# Mutating a minibinder against a bacterial NADAR domain

The target is a bacterial NADAR domain-containing protein.

Target sequence: MAIYFYSTREEPYGCFSNFSSHGFKVDGKWWPTSEHYFQAQKFAGTEHELVILKAQTPKMAAEFGRDRRRPLRSDWEEVKDEIMLQAVLHKFKTHIALKELLLATGDEEIIEDAPGDYYWGIGRDGSGRNQLGITLMQVRSLLRQSDTDK

Starting binder sequence: MRKEERERFREELREELLRLAREGKVDDLMDAILRIAKKYAGLSPKAAEKIKDEVSEDLRDLHMDLEEYLEEPKKLEEIVENIVDEVEEILEEQ

This is the structural model for those sequences.
């Protein structure tokens, strides 16, 4: 059966949300959530990246990232899936309990049940791309392979 | 679309999105977008998918933060106008 997640308050899979408080280190910087990391990469190398890094909550990070007055990198649409993959990979490598939970899902389909998001989630009617769920399943495969290769 | 039809499309979509948001009916926004787009310009399956992709960030914000948008009418009007602009652009390209 498929695994659905959305809210950080849901058990046991709420921690799959980009809003969960599971930070990680990338290139000497500590990112409070995968949402902070993802949104900041829209403006990587500018002062706006640091503004988002310092956001008090993942909600604020998302608000800052959608602000159209900030200069979005020109290749964002080309790189956003890979950036999400890196965010999720770092998160699940950093937190052993999350890695174990993700691997324990076996081969189940993982679905972000986000009623307003048809790209990262499945939207209200289930027609969305579920790109975050796809990313989580990709990370599950990568982490499984890494353990086997040891 | 002709200029007059474009202006009517934009006004109808803007008014309906504002009405739904003010009534707390954020779950109905995508259906309204697709219905009004189809009414004024027809809607290929490809254009429908592009609309879903392009408006998702704004719809997610409205789903998550509706109370803040209702407290700041200019902010609500701006995000609705962004959605109207994006949908019109996609319809012009189909």
């Amino acid at each position: 059966m498929a695994i659905y997640f959305y809210s950080t308050r849901e058990e046991p899979y709420g921690c799959f949300s980009n809003f969960s408080s599971h930070g990680f280190k990338v290139d000497g910087k500590w990112w409070p959530t995968s949402e902070h990391y993802f949104q900041a990469q829209k403006f990587a190398g500018t002062e706006h990246e640091l503004v988002i890094l310092k956001a008090q909550t993942p909600k604020m990070a998302a608000e800052f990232g959608r602000d159209r007055r900030r200069p979005l990198r020109s290749d964002w649409e080309e790189v956003k899936d890979e950036i999400m993959l890196q965010a999720v990979l770092h998160k699940f490598k950093t937190h052993i309990a999350l890695k174990e939970l993700l691997l324990a899902t076996g081969d189940e389909e993982i679905i972000e049940d986000a009623p307003g998001d048809y790209y990262w989630g499945i939207g209200r009617d289930g027609s969305g791309r579920n790109q975050l769920g796809i990313t989580l399943m990709q990370v599950r495969s990568l982490l499984r392979q890494s353990d086997t290769d040891k | 679309m002709r200029k007059e039809e474009r202006e009517r499309f934009r006004e109808e979509l803007r008014e309906e999105l504002l009405r739904l948001a003010r009534e707390g009916k954020v779950d109905d926004l995508m259906d309204a977008i697709l219905r009004i787009a189809k009414k004024y310009a027809g809607l290929s399956p490809k254009a429908a998918e592009k609309i879903k992709d392009e408006v998702s960030e704004d719809l997610r914000d409205l789903h998550m933060d509706l109370e803040e948008y209702l407290e700041e009418p200019k902010k609500l009007e701006e995000i609705v106008e962004n959605i109207v602009d994006e949908v019109e652009e996609i319809l012009e390209e189909q």

All structures and outcomes here come from computer prediction, and none has been measured in an experiment.

## 1. Mutant D27E, H63R

Binder D27 rests against target R124 and hydrogen-bonds to it through the backbone, while binder H63 lies on target P115 and G116. What do D27E and H63R do together?

Result: The predicted effect is strongly negative, and the starting design remains the parent sequence. No reliable binding mode emerges. The new arginine may repel target R124, but neither mutation is tested alone.

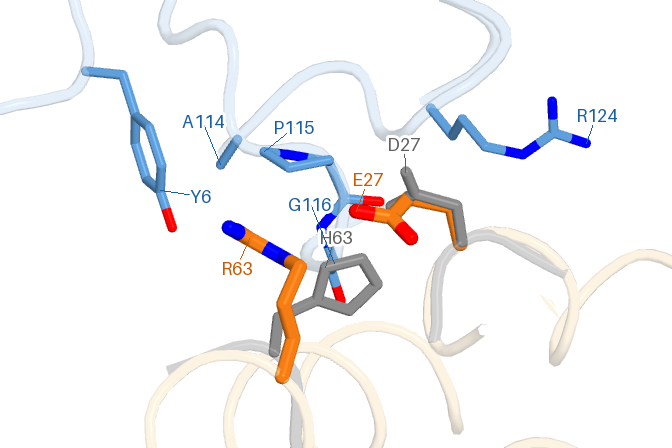
H63R and D27E overlaid on the parent pose, with old side chains in gray, new ones in orange, and target P115, G116 and R124 in blue. In every panel, a dashed line is a polar contact in that particular model; a bond that most other predictions lack is treated as absent in the text.

## 2. Mutant D65Y, N82D

Binder D65 forms a salt bridge with target K59 but sits near the like-charged target E63. Binder N82 hydrogen-bonds to target R68. How do D65Y and N82D fare?

Result: Predicted binding is improved, and both mutations enter the parent sequence. Y65 packs against target K59, and D82 stays on target R68. Relief of repulsion from E63, or added negative charge near R68, could explain the gain.

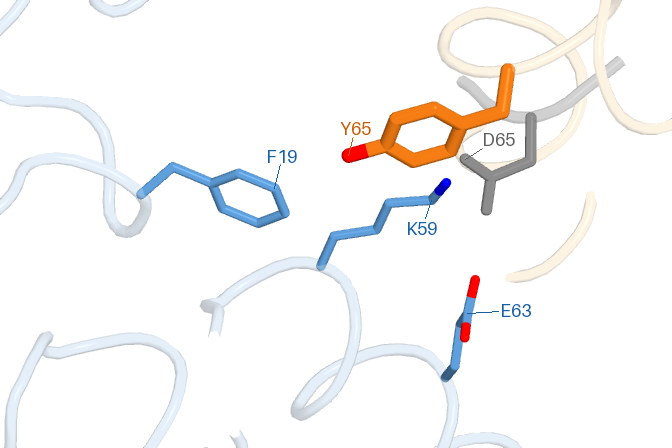
D65Y beside target F19, K59 and E63.

## 3. Mutant S56Y, R60V

Binder S56 touches target D117 and hydrogen-bonds to the backbone of Y118. Binder R60 forms salt bridges with target E112 and D117. What follows from S56Y and R60V?

Result: The pair is predicted to be highly deleterious, leaving the binder's placement uncertain. Valine cannot form arginine's salt bridges, and tyrosine may be too large for the serine's site.

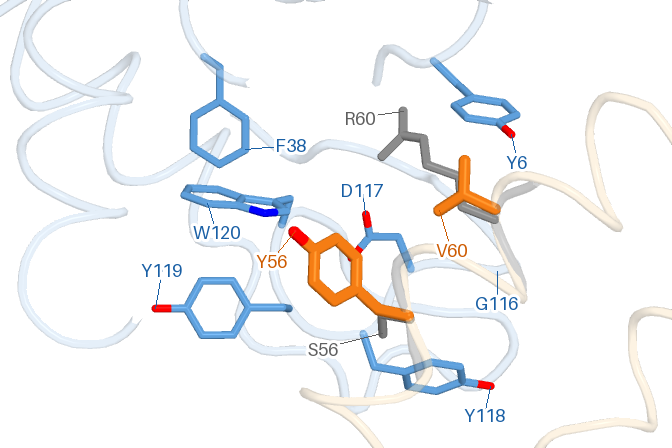
S56Y and R60V overlaid on the parent pose, near target D117 and Y118.

## 4. Mutant D27E, H63E, M64D

Binder D27 contacts target R124, binder H63 covers target P115 and G116, and binder M64 meets target F19. How do D27E, H63E and M64D compare?

Result: Predicted binding is essentially unchanged, so the parent sequence stays. Binder E27 still touches target R124, binder E63 forms a salt bridge to it, and binder D64 hydrogen-bonds to target Y6. These gains may offset the contacts that binder L59 and R60 lose with target G116.

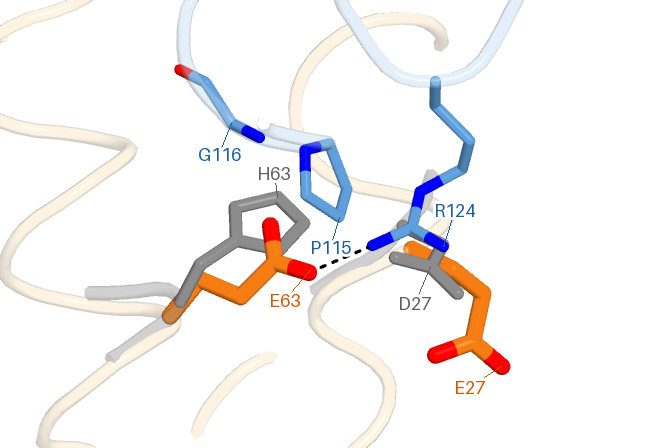
H63E and D27E with target P115, G116 and R124.

## 5. Mutant L59A

Binder L59, in helix 3, lies against target G116. What happens when L59A shortens it?

Result: Predicted binding is weaker. Alanine scarcely reaches G116, and new contacts elsewhere apparently do not compensate. Glycine leaves its backbone exposed, and leucine probably has the reach to cover it.

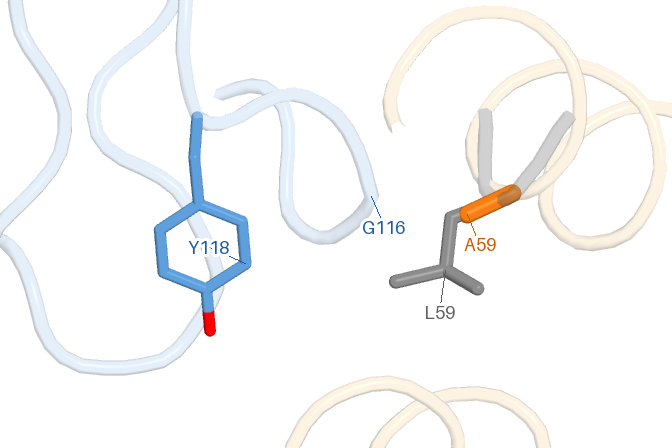
L59A beside target G116 and Y118.

## 6. Mutant L59K

L59K puts a long, charged side chain in place of the same leucine on target G116. What is the effect?

Result: The mutation is computed to be very unfavorable, and no convincing complex forms. The likely cost is burying a charge where a nonpolar side chain fits.

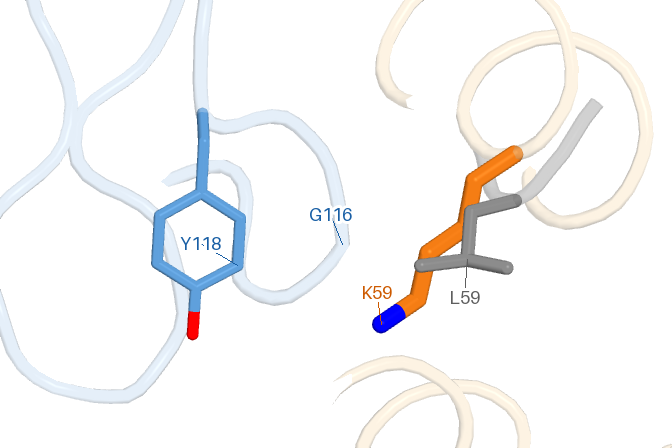
L59K beside target G116 and Y118.

## 7. Mutant E57Y, H63L

Binder E57 forms a salt bridge with target K42, hydrogen-bonds to Q39 and leans on R66. Binder H63 sits on target P115 and G116. What comes of E57Y with H63L?

Result: Predicted binding is sharply reduced, with no dependable pose. Losing the charge pair with K42 is a plausible cause, though H63L may contribute.

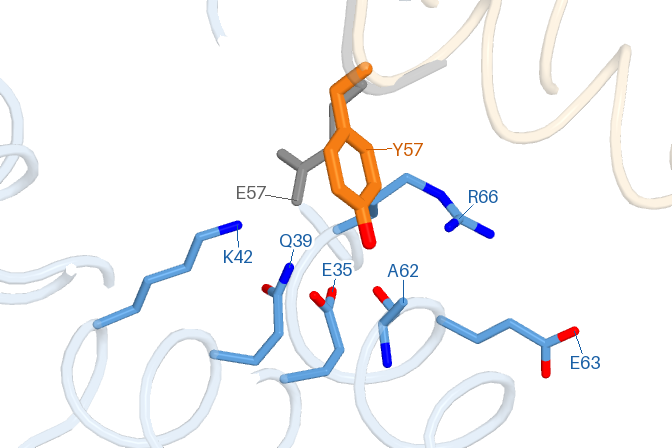
E57Y overlaid on the parent pose, among target Q39, K42 and R66.

## 8. Mutant D53W, R60L, E86W

Binder D53 pairs with target R129, binder R60 with target E112 and D117, and binder E86 with target R68. How does the interface respond to D53W, R60L and E86W?

Result: The predicted effect is large and negative, and the binder cannot be placed reliably. All three mutations remove salt bridges, which hydrophobic bulk presumably cannot replace at these sites.

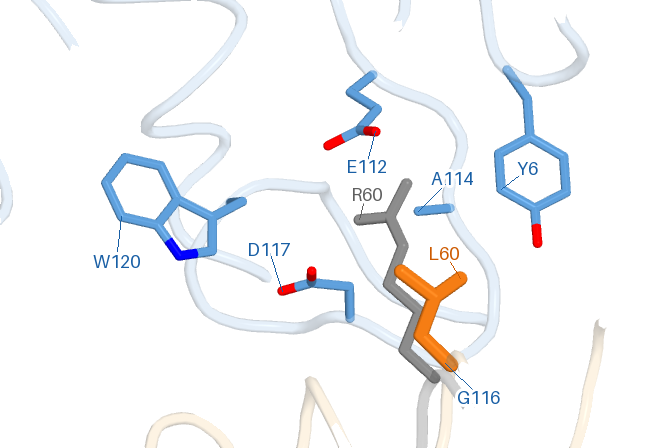
R60L near target Y6, E112 and D117.

## 9. Mutant K52E, M64F

Binder K52 lies along target Y118 and hydrogen-bonds to S127, while binder M64 touches target F19. What do K52E and M64F bring?

Result: Predicted binding is much weaker, and the arrangement of the complex is uncertain. The glutamate may be repelled by nearby target D117, or the rigid ring may fit less well than methionine.

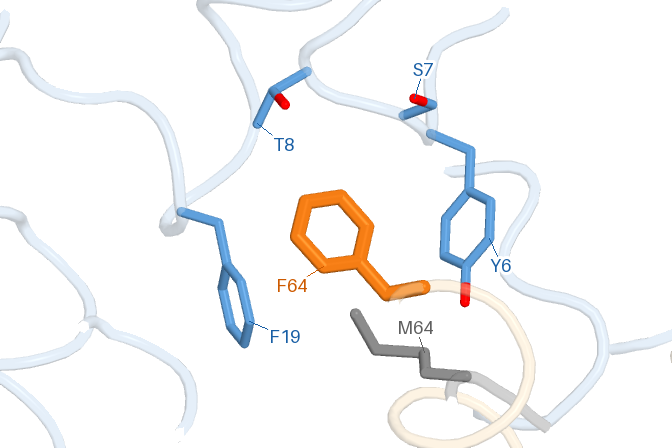
M64F near target Y6, T8 and F19.

## 10. Mutant D85E

Binder D85, in helix 4, only grazes target R68. Does lengthening it with D85E matter?

Result: The mutation is predicted to be beneficial and joins the parent sequence. E85 makes no consistent target contact in this structure, so the contacts do not explain the gain.

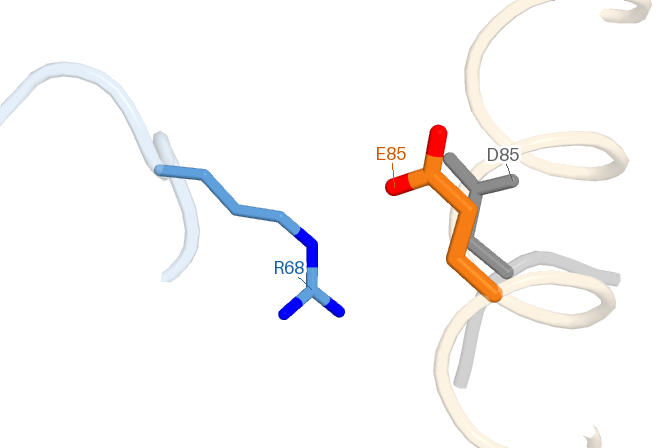
D85E with target R68.

## 11. Mutant M30Y, K52F, R60L

Binder M30 and K52 both rest on target Y118, and binder R60 bridges target E112 and D117. How do M30Y, K52F and R60L perform?

Result: The combination is computed to be strongly unfavorable and yields no trustworthy pose. Every mutant replacing R60 so far fares this way, suggesting that its salt bridges matter, although other mutations always accompany the change.

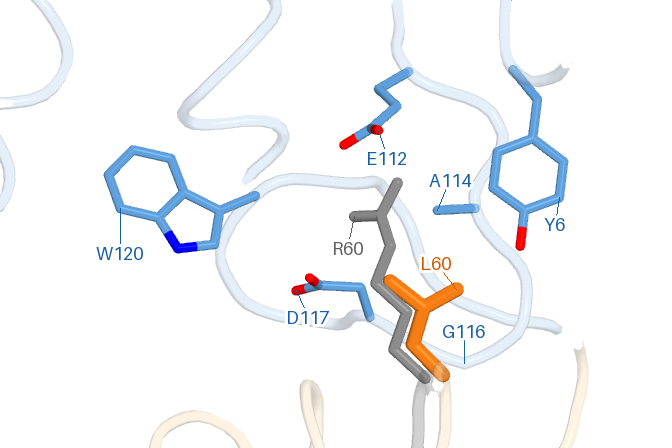
R60L overlaid on the parent pose, near target E112, D117 and W120.

## 12. Mutant D61K, E86Q

Binder D61 and E86 form salt bridges with target R66 and R68, respectively. What if D61K reverses one charge and E86Q removes the other?

Result: The pair is predicted to be roughly neutral and is not kept. Both new side chains make only marginal contact. Binder D58 gains a salt bridge with target R66, which may compensate.

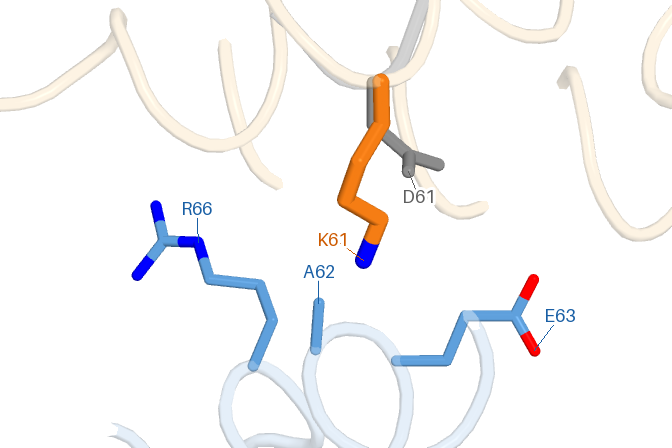
D61K beside target A62, E63 and R66.

## 13. Mutant D58Y, D61L, H63F

Binder D58 pairs with target R68, binder D61 pairs with target R66, and binder H63 lies over target P115 and G116. What is the effect of D58Y, D61L and H63F?

Result: Predicted binding is much stronger, and all three mutations pass into the parent sequence. Y58 packs against target R66 and hydrogen-bonds to its backbone, L61 settles on target A62, E63 and R66, and F63 covers target P115 and G116. Broader nonpolar packing probably outweighs the lost salt bridges, but no single mutation can be credited.

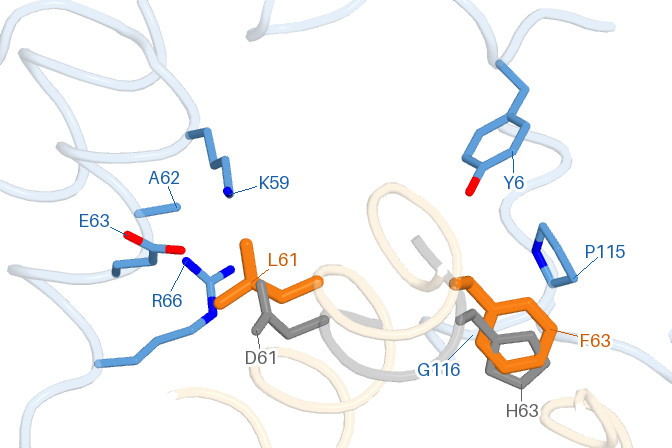
D61L and H63F with target A62, E63, R66, P115 and G116.

## 14. Mutant E57Y, L61K, E85Q

Binder E57 now forms salt bridges with target K42 and R66, and binder E85 with target R68. Binder L61 contacts target A62, E63 and R66. Where do E57Y, L61K and E85Q lead?

Result: Predicted binding is greatly reduced, with no well-defined complex. Removing two acids and adding a lysine probably suits this basic patch poorly, and the leucine's packing is given up too.

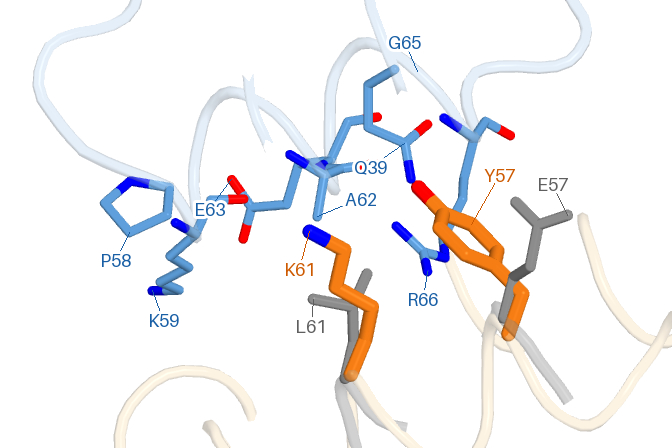
E57Y and L61K overlaid on the parent pose, near target Q39, A62, E63 and R66.

## 15. Mutant F63I, K75Q, D82P

Binder F63 sits on target P115 and G116. In helix 4, binder K75 pairs with target E63 close to target K59, and binder D82 touches target R68. How do F63I, K75Q and D82P fare?

Result: The set is predicted to be severely deleterious, and no credible pose appears. Proline may disrupt helix 4, although losing the aromatic ring or the salt bridge could also matter.

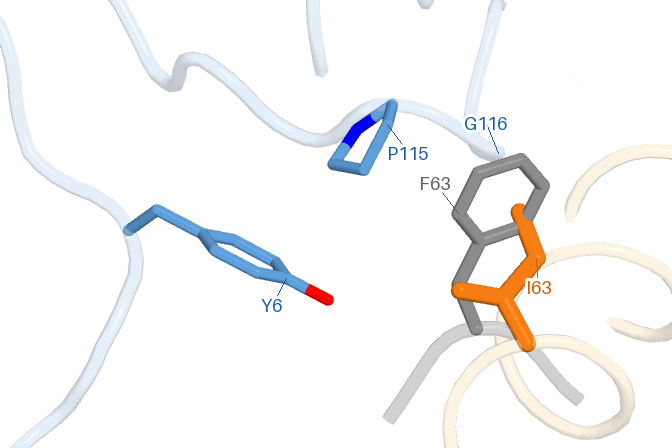
F63I near target Y6, P115 and G116.

## 16. Mutant D27E, L59F

Binder D27 touches target R124, and binder L59 touches target G116. What happens when D27E and L59F enlarge both?

Result: The predicted effect is negative, so the parent sequence stands. Both residues keep their partners, and the contacts offer no explanation. Phenylalanine may fit less well than leucine, but its effect is not isolated.

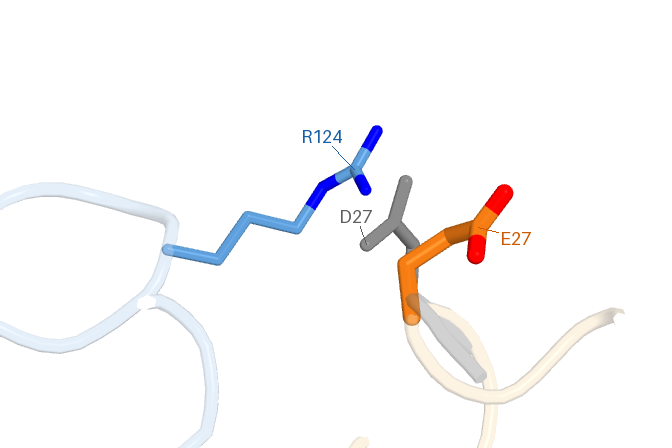
D27E beside target R124.

## What the predictions favor

The best design is mutant 13, which carries D58Y, D61L, H63F, D65Y, N82D and D85E. Its predicted binding is far stronger than that of the starting design, and its interface is modelled with confidence.

Final binder sequence: MRKEERERFREELREELLRLAREGKVDDLMDAILRIAKKYAGLSPKAAEKIKDEVSEYLRLLFMYLEEYLEEPKKLEEIVEDIVEEVEEILEEQ

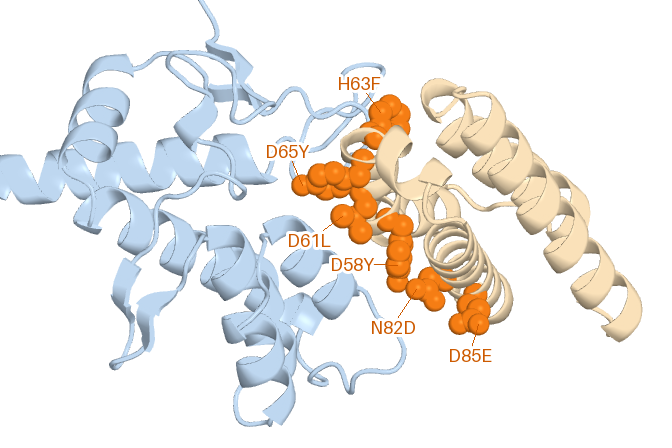
The whole final complex, with the target in pale blue, the binder in pale orange, and side chains that differ from the start as orange spheres.

Binder helix 3 carries most of the interface. The predictions favor nonpolar or aromatic side chains at binder positions 58, 61 and 65, facing the target helix from K59 to R66, and phenylalanine at binder position 63, over target P115 and G116. These preferences come from combined mutations. The directly tested case is leucine at binder position 59, which is favored over both alanine and lysine.

Around this packing, the favored design matches charges. Binder R60 faces target E112 and D117, binder E57 faces target K42 and R66, and binder D53 faces target R129. Acids on binder helix 4 surround target R68, with glutamate preferred to aspartate at position 85. Binder M30, K52 and the small, polar S56 hold target Y118.

The predictions argue against shortening binder L59 or making it positive. Less certainly, since other mutations come along each time, they also disfavor hydrophobic replacements for binder R60, tyrosine at positions 56 or 57, and proline within helix 4.